# Fitting a helical minibinder to the strands and loops of a bacterial repressor

How can helices grip a surface where hydrophobic side chains lie among exposed backbone groups? The former favor a nonpolar cover, while the latter need hydrogen-bond partners once water is displaced. A site on the homoprotocatechuate degradative operon repressor of Shigella flexneri posed this problem for a 66-residue minibinder.

Target sequence: MHDSLTIALLQAREAAMSYFRPIVKRHNLTEQQWRIVRILAESPSMDFHDLAYRACILRPSLTGILTRMERDGLVLRLKPINDQRKLYISLTKEGQALYNRAQTQIEEAYRQIEAQFTAEKMQQLTHLLEEFIALGNSRQEDIPGDNE

Starting binder: SDVPLSVLNDNDQFVARRARRAIRQAKAERARYSGEGDAKMAAKKAPEIRILEGALQVLEDYFRNQ

In silico complex, binder last:
Amino acid sequence: MHDSLTIALLQAREAAMSYFRPIVKRHNLTEQQWRIVRILAESPSMDFHDLAYRACILRPSLTGILTRMERDGLVLRLKPINDQRKLYISLTKEGQALYNRAQTQIEEAYRQIEAQFTAEKMQQLTHLLEEFIALGNSRQEDIPGDNE
Amino acid sequence: SDVPLSVLNDNDQFVARRARRAIRQAKAERARYSGEGDAKMAAKKAPEIRILEGALQVLEDYFRNQ
């Protein structure tokens, strides 16, 4: 008899977010907005569809989220004159600065987790999750986005 | 033609500067992977570079068309 893998993953995600959510909220971001900021800090420009996929956000939801983030001065949407079907997303200077401030506190939270869980167990857990994600990707299913 | 970054507004300049740095880095990584014989990783850099160049071109076109 197997324990529920999907319930365990939901509970593990909530356990991790108990460390990160207060930091994200302190910077006036939703979890989805933080995912976008973190991805764009690593990838200076990204097209809309890749961003939706990597952030695990449904494309209709991403449009509204980006509109709010652009209004707040955190991102730019760049649309080619010659191809209106394309849209590139990049962090503004303010968006990058926000990432830098929040990331310092996120790194502190990781240290708190590792003090209790150990760095070795964190590495083992991360490695296994990456392997499992790779197995799911080989089945070629779209990753459902969360809707907050 | 190249548009000098100083003629862009602050956010466009920041984005363009980041894109140019990222393009240089990605090209260097592509060359390193090719030298190591890792053709698969080198090939992955081409789409990354194209996206960055596309974004940079948009900023330059916005300016030139005004």
């Amino acid at each position: 008899m197997h324990d529920s893998l999907t319930i365990a993953l939901l509970q593990a995600r909530e356990a991790a977010m108990s460390y990160f959510r207060p930091i994200v909220k302190r910077h006036n971001l939703t979890e989805q907005q933080w995912r976008i900021v973190r991805i764009l800090a690593e990838s200076p420009s990204m097209d809309f569809h890749d961003l939706a996929y990597r952030a695990c956000i449904l494309r209709p939801s991403l449009t509204g989220i980006l509109t709010r983030m652009e209004r707040d001065g955190l991102v730019l949407r760049l649309k080619p004159i010659n191809d209106q079907r394309k849209l590139y997303i990049s962090l503004t200077k303010e968006g990058q600065a926000l990432y830098n401030r929040a990331q310092t506190q996120i790194e502190e939270a990781y240290r708190q987790i590792e003090a209790q869980f150990t760095a070795e167990k964190m590495q083992q857990l991360t490695h296994l999750l990456e392997e499992f994600i790779a197995l799911g990707n080989s089945r070629q299913e779209d990753i459902p986005g969360d809707n907050e | 033609s190249d548009v000098p970054l100083s003629v862009l507004n602050d956010n466009d300049q920041f984005v363009a500067r980041r894109a140019r740095r990222a393009i240089r880095q990605a090209k260097a990584e592509r060359a390193r992977y090719s030298g190591e014989g890792d053709a698969k990783m080198a090939a992955k850099k081409a789409p990354e570079i194209r996206i960055l160049e596309g974004a940079l071109q948009v900023l330059e076109d916005y300016f030139r068309n005004q």

All structures and binding changes described here were computed for each variant, not measured.

In the starting complex, the binder's first helix ran past the target's Leu76, Thr92 and Lys93 toward Pro44, a loop residue. The second helix reached from that same loop across the target's strand residues Tyr88 and Leu78 to Ile81. Each trial made one or more mutations in the running best, which was initially this starting binder.

## Trial 1: Asn11 to Asp and Arg18 to Ser

Together, these first-helix mutations were predicted to impair binding. Asn11 had rested against the target's Leu76 and Thr92 and hydrogen-bonded to its Lys93 backbone, whereas Asp kept only the Thr92 contact. Arg18 had bonded to the backbone of the target's Leu40 and Ala41, which the much shorter Ser did not reach. Either loss could have accounted for the result, and neither mutation was kept.

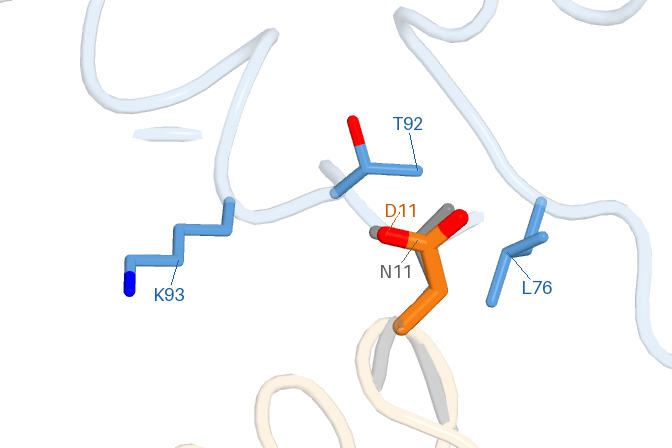
Binder Asn11 to Asp beside target Leu76, Thr92 and Lys93, with the old side chain gray, the new one orange and target residues blue. Only one of the repeated predictions is pictured each time, with dashes for its possible hydrogen bonds; the description keeps to bonds found in a majority of the models.

## Trial 2: Asp12 to Tyr

This mutation was predicted to boost binding greatly. On the first helix, Asp12 had only grazed the target's Leu76, while Tyr lay against both Leu76 and Leu78. An aromatic ring probably suited this nonpolar strand surface far better than a carboxylate did. Although the binder's Tyr62 lost its hydrogen bond to the target's Lys79 backbone, the variant became the running best.

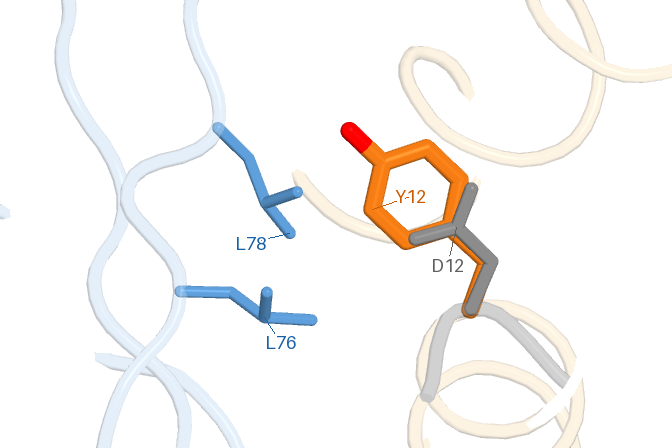
Binder Asp12 to Tyr, with target Leu76 and Leu78.

## Trial 3: Ala19 to Leu

Predicted binding was essentially unchanged. Ala19, on the first helix, had made no consistent contact, and Leu reached the target's Pro44. Meanwhile the binder's Ile51 lost touch with the target's Met46, so one contact may simply have been traded for another. The running best kept Ala19.

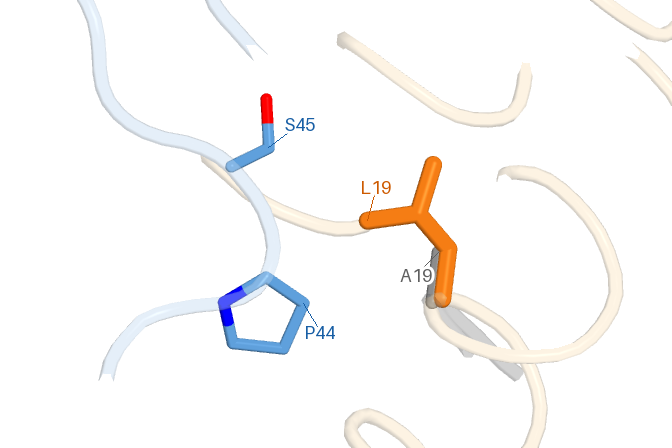
Binder Ala19 to Leu, with target Pro44 and Ser45.

## Trial 4: Val15 to Ala, Ala19 to Leu and Leu52 to His

This combination scored slightly above the running best. Ala15 gave up most of valine's contact with the target's Ser90, while Leu19 settled against the target's Pro44 and Ser45. On the second helix, Leu52 had touched only Pro44 of that loop; His met both residues and hydrogen-bonded to Ser45. A polar ring plausibly suited this partly polar loop, although its contribution was not isolated. All three mutations were carried forward.

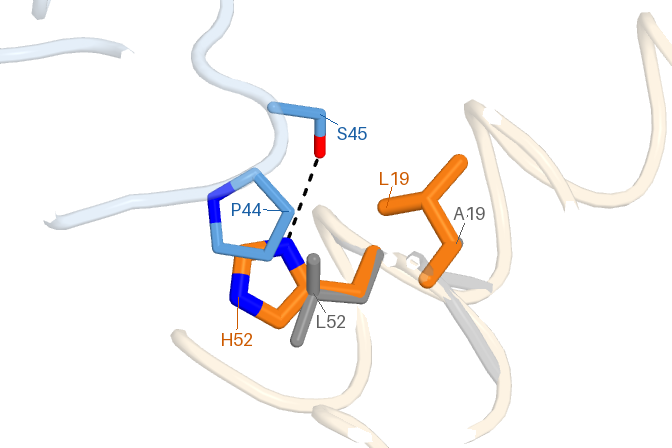
Binder Leu52 to His and Ala19 to Leu, with target Pro44 and Ser45.

## Trial 5: Asn11 to Gln, Phe14 to Asp and Ile51 to Gly

The variant was predicted to bind more weakly. Gln11 lacked asparagine's bond to the target's Lys93 backbone. Phe14 had covered the target's Thr92, Lys93 and Gln96, but Asp touched only Lys93. On the second helix, Gly51 left no side chain to fill isoleucine's place against the target's Met46, Asp47 and Tyr88. The binder's Arg18 also switched backbone partners, from the target's Leu40 and Ala41 to Leu91. With so much disturbed, no single mutation could be blamed, and all were dropped.

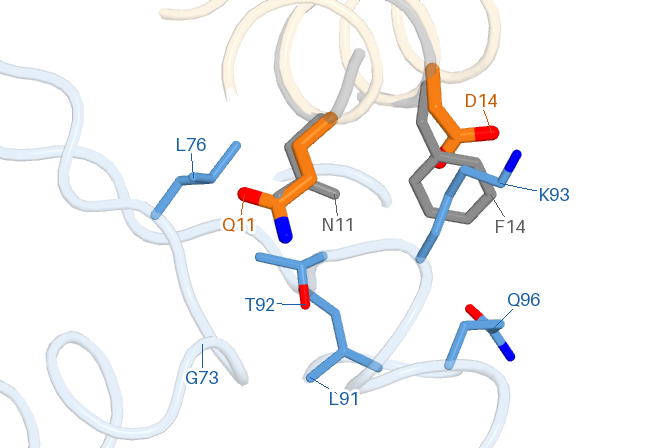
Binder Asn11 to Gln and Phe14 to Asp, with target residues including Leu76, Thr92, Lys93 and Gln96.

## Trial 6: Pro47 to His and Leu59 to Ile

These second-helix mutations were predicted to improve binding slightly. Pro47 had had no steady partner, whereas His hydrogen-bonded to the target's Asp50. Ile59 leaned on the target's Leu78 as Leu had. The new bond, or the removal of a proline from a helix, might explain the gain, though Ile59 could also have contributed. Both were retained.

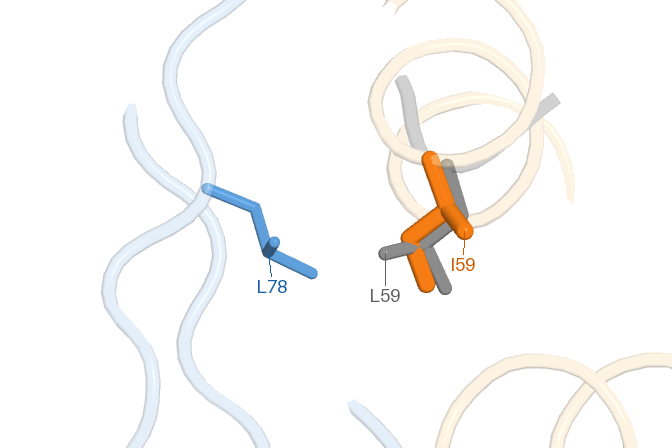
Binder Leu59 to Ile, with target Leu78.

## Trial 7: Ala22 to Gly

With this first-helix mutation, the binder was predicted to bind more tightly. Ala22 had sat against the target's Pro44, which Gly scarcely reached, and the binder's Leu19 lost contact with the target's Ser45. The contacts did not explain the improvement, and glycine usually costs helix stability. Gly22 nevertheless joined the running best.

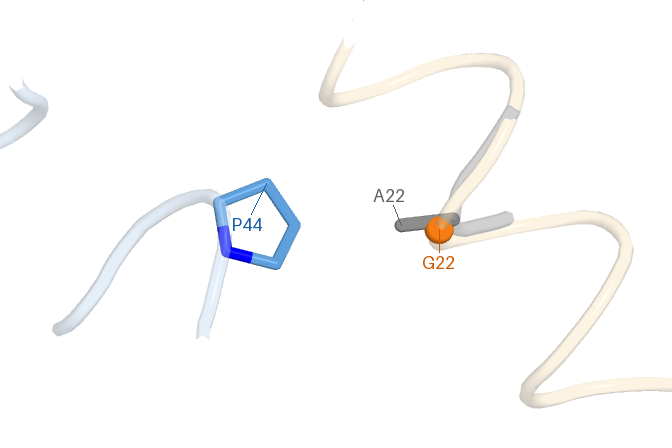
Binder Ala22 to Gly, with target Pro44.

## Trial 8: Asn65 to Arg

This variant scored about level with the running best. Near the end of the second helix, Arg lay against the target's Ile81, which Asn had only brushed. Elsewhere, binder Leu19 regained target Ser45, but binder Lys44 came near the target's likewise positive Arg54. These effects may have been small or may have cancelled, and Asn65 stayed.

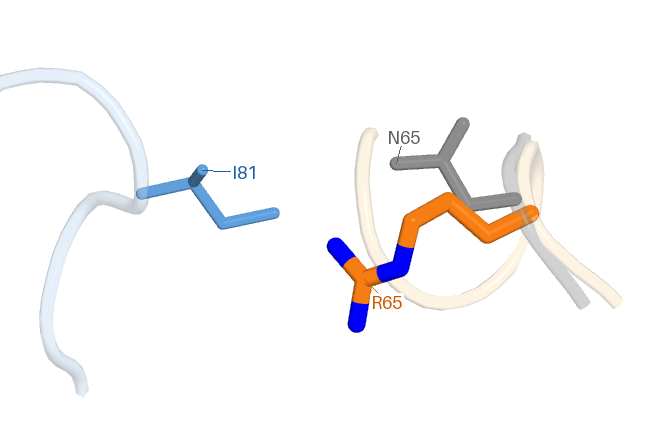
Binder Asn65 to Arg, with target Ile81.

## Trial 9: Asn11 to Asp, Leu19 to Ile and Ile51 to Val

These mutations made little difference to predicted binding. Unlike in trial 1, Asp11 kept all of asparagine's contacts, including the bond to the target's Lys93 backbone. Ile19 touched the target's Ser45 as well as Pro44, and Val51 preserved isoleucine's contacts. The tolerance of Asp11 here suggested that losing Arg18 had been the greater problem in trial 1, though the backgrounds differed. None of the three was adopted.

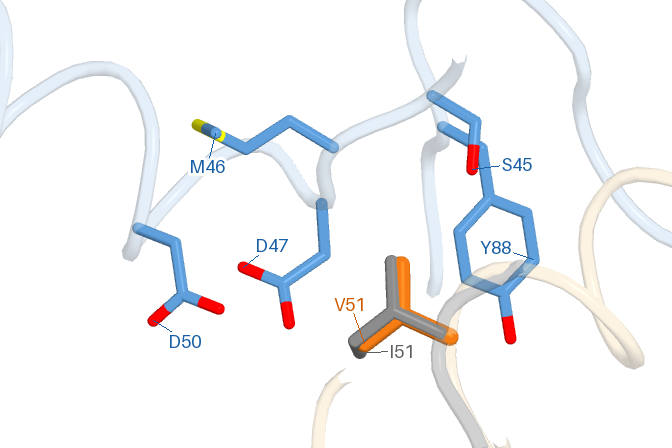
Binder Ile51 to Val, with target residues including Met46, Asp47 and Tyr88.

## Trial 10: Asn11 to Leu and Ile51 to Tyr

The pair was predicted to diminish binding sharply. Leu11 still met the target's Leu76 and Thr92, but its nonpolar side chain could not bond to the Lys93 backbone. Tyr51 gained hydrogen bonds to the target's Asp50 and Asp47 backbone while losing Tyr88. In addition, binder His47 lost its bond to target Asp50, and binder Val58 came off target Tyr88. The bulky ring may have displaced its neighbors, compounding the loss at position 11. Both mutations were discarded.

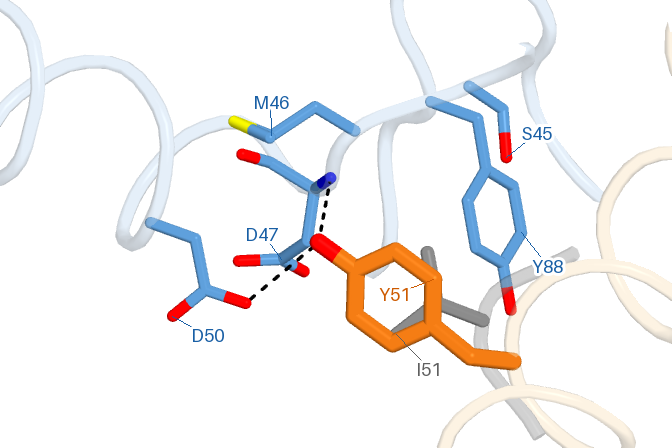
Binder Ile51 to Tyr, with target residues including Met46, Asp47, Asp50 and Tyr88.

## Trial 11: His52 to Arg and Ala55 to Lys

This variant scored far below the running best. On the second helix, His52 had engaged the target's Pro44 and Ser45, and Ala55 had sat against its Tyr88. The mutated binder could not be placed reliably on the target, so there were no new contacts to interpret. Two long, positive side chains may have been hard to accommodate where the helix approached so closely. Neither was kept.

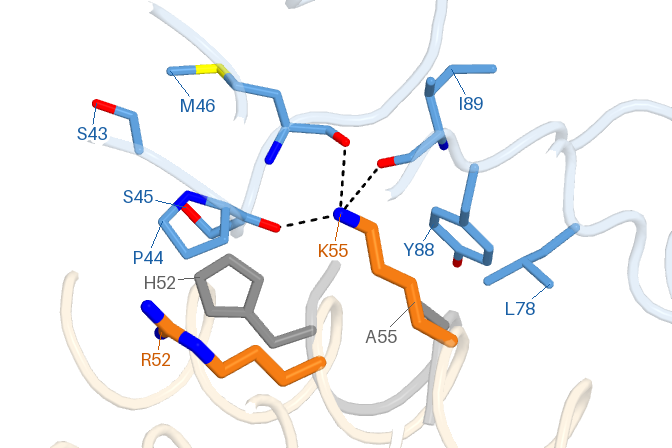
Binder Ala55 to Lys and His52 to Arg, with target residues including Pro44, Ser45 and Tyr88.

## Trial 12: Asn11 to Leu and His52 to Gln

These mutations were predicted to impair binding. Leu11 again lacked the bond to the target's Lys93 backbone. Gln52 stayed against the target's Pro44 but lost both the contact and the hydrogen bond with Ser45. New bonds from the binder's Arg18 to the target's Gln96 and Pro44 backbone apparently did not compensate, and the running best stood.

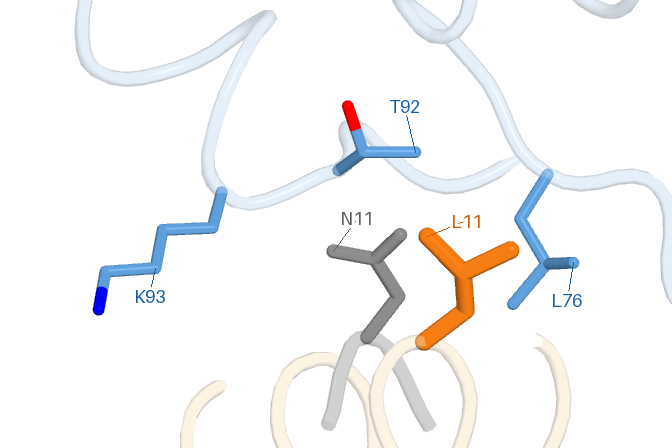
Binder Asn11 to Leu, with target Leu76, Thr92 and Lys93.

## Trial 13: Tyr12 to Val, Arg18 to Val and His52 to Trp

The triple mutant was predicted to bind much more weakly. Val12 largely uncovered the target's Leu76 and Leu78. Val18 still touched the target's Pro44 but lost the backbone bonds to Leu40 and Ala41. Trp52 spread across the target's Ser43, Pro44 and Ser45 and bonded to the Ser45 backbone. The valines therefore seemed the likelier cause, although a cost from tryptophan's bulk could not be excluded. All three were dropped.

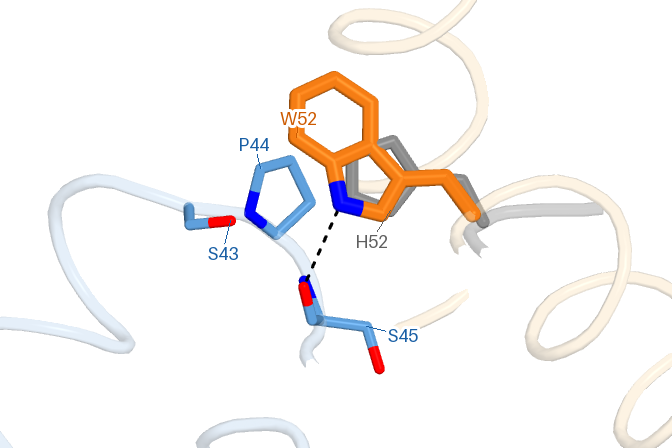
Binder His52 to Trp, with target Ser43, Pro44 and Ser45.

## Trial 14: Asp10 to Trp and Gly54 to Trp

Adding a tryptophan to each helix was predicted to diminish binding. Trp10 lay against the target's Lys93 and Trp54 against its Tyr88, where the original residues had hardly made contact. However, binder Tyr12 lost target Leu78, and binder Val58 lost target Tyr88. The large rings perhaps made their contacts at the expense of better ones, and neither was retained.

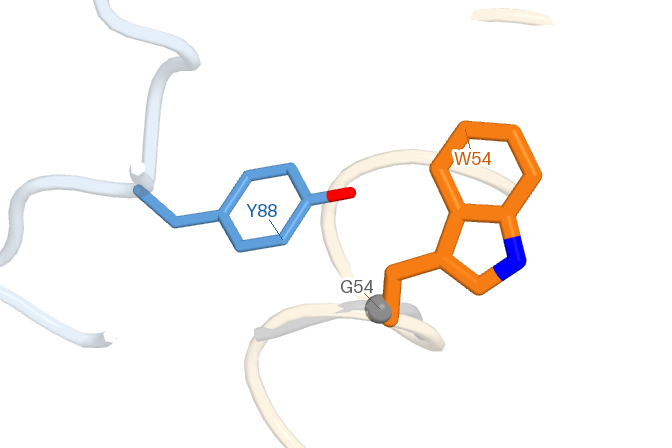
Binder Gly54 to Trp, with target Tyr88.

## The resulting design

The overall best was the variant from trial 7, which scored far above the start. It carried Asp12 to Tyr, Val15 to Ala, Ala19 to Leu, Ala22 to Gly, Pro47 to His, Leu52 to His and Leu59 to Ile.

Final binder: SDVPLSVLNDNYQFAARRLRRGIRQAKAERARYSGEGDAKMAAKKAHEIRIHEGALQVIEDYFRNQ

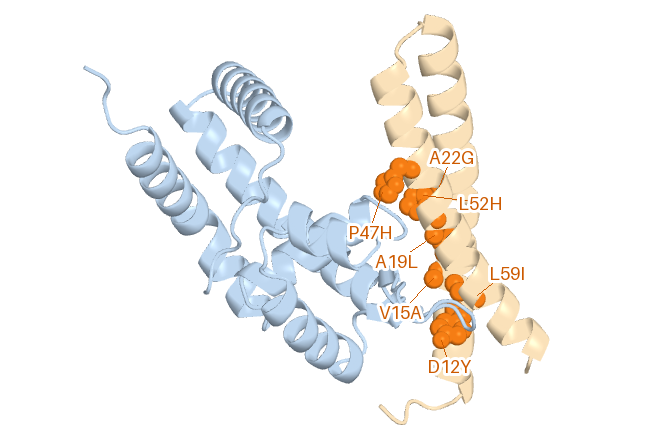
The whole final complex, with the target pale blue, the binder pale orange and side chains that differ from the start as orange spheres.

## What this target wants from a binder

On the first helix, the predictions most clearly favored Tyr12, an aromatic cover for the target's Leu76 and Leu78. They also preferred Gly to Ala at position 22, beside the target's Pro44. Combined mutations pointed, less directly, to a short polar residue at 11 for the target's Lys93 backbone, Arg18 for its Leu40 and Ala41 backbone, and Phe14 over its Thr92, Lys93 and Gln96.

On the second helix, where these positions changed only in combinations, the predictions favored His47 near the target's Asp50, Ile or Val at 51 against its Met46 and Tyr88, and His52 bonded to its Ser45. The best design also kept the small Ala55 and nonpolar Val58 against the target's Tyr88.

The predictions disfavored variants that gave up the backbone hydrogen bonds at binder positions 11 and 18, put bulky rings at 51 or at 10 and 54, or placed long positive side chains at 52 and 55. Extra contact alone did not reliably improve predicted binding, especially when it displaced contacts already in place.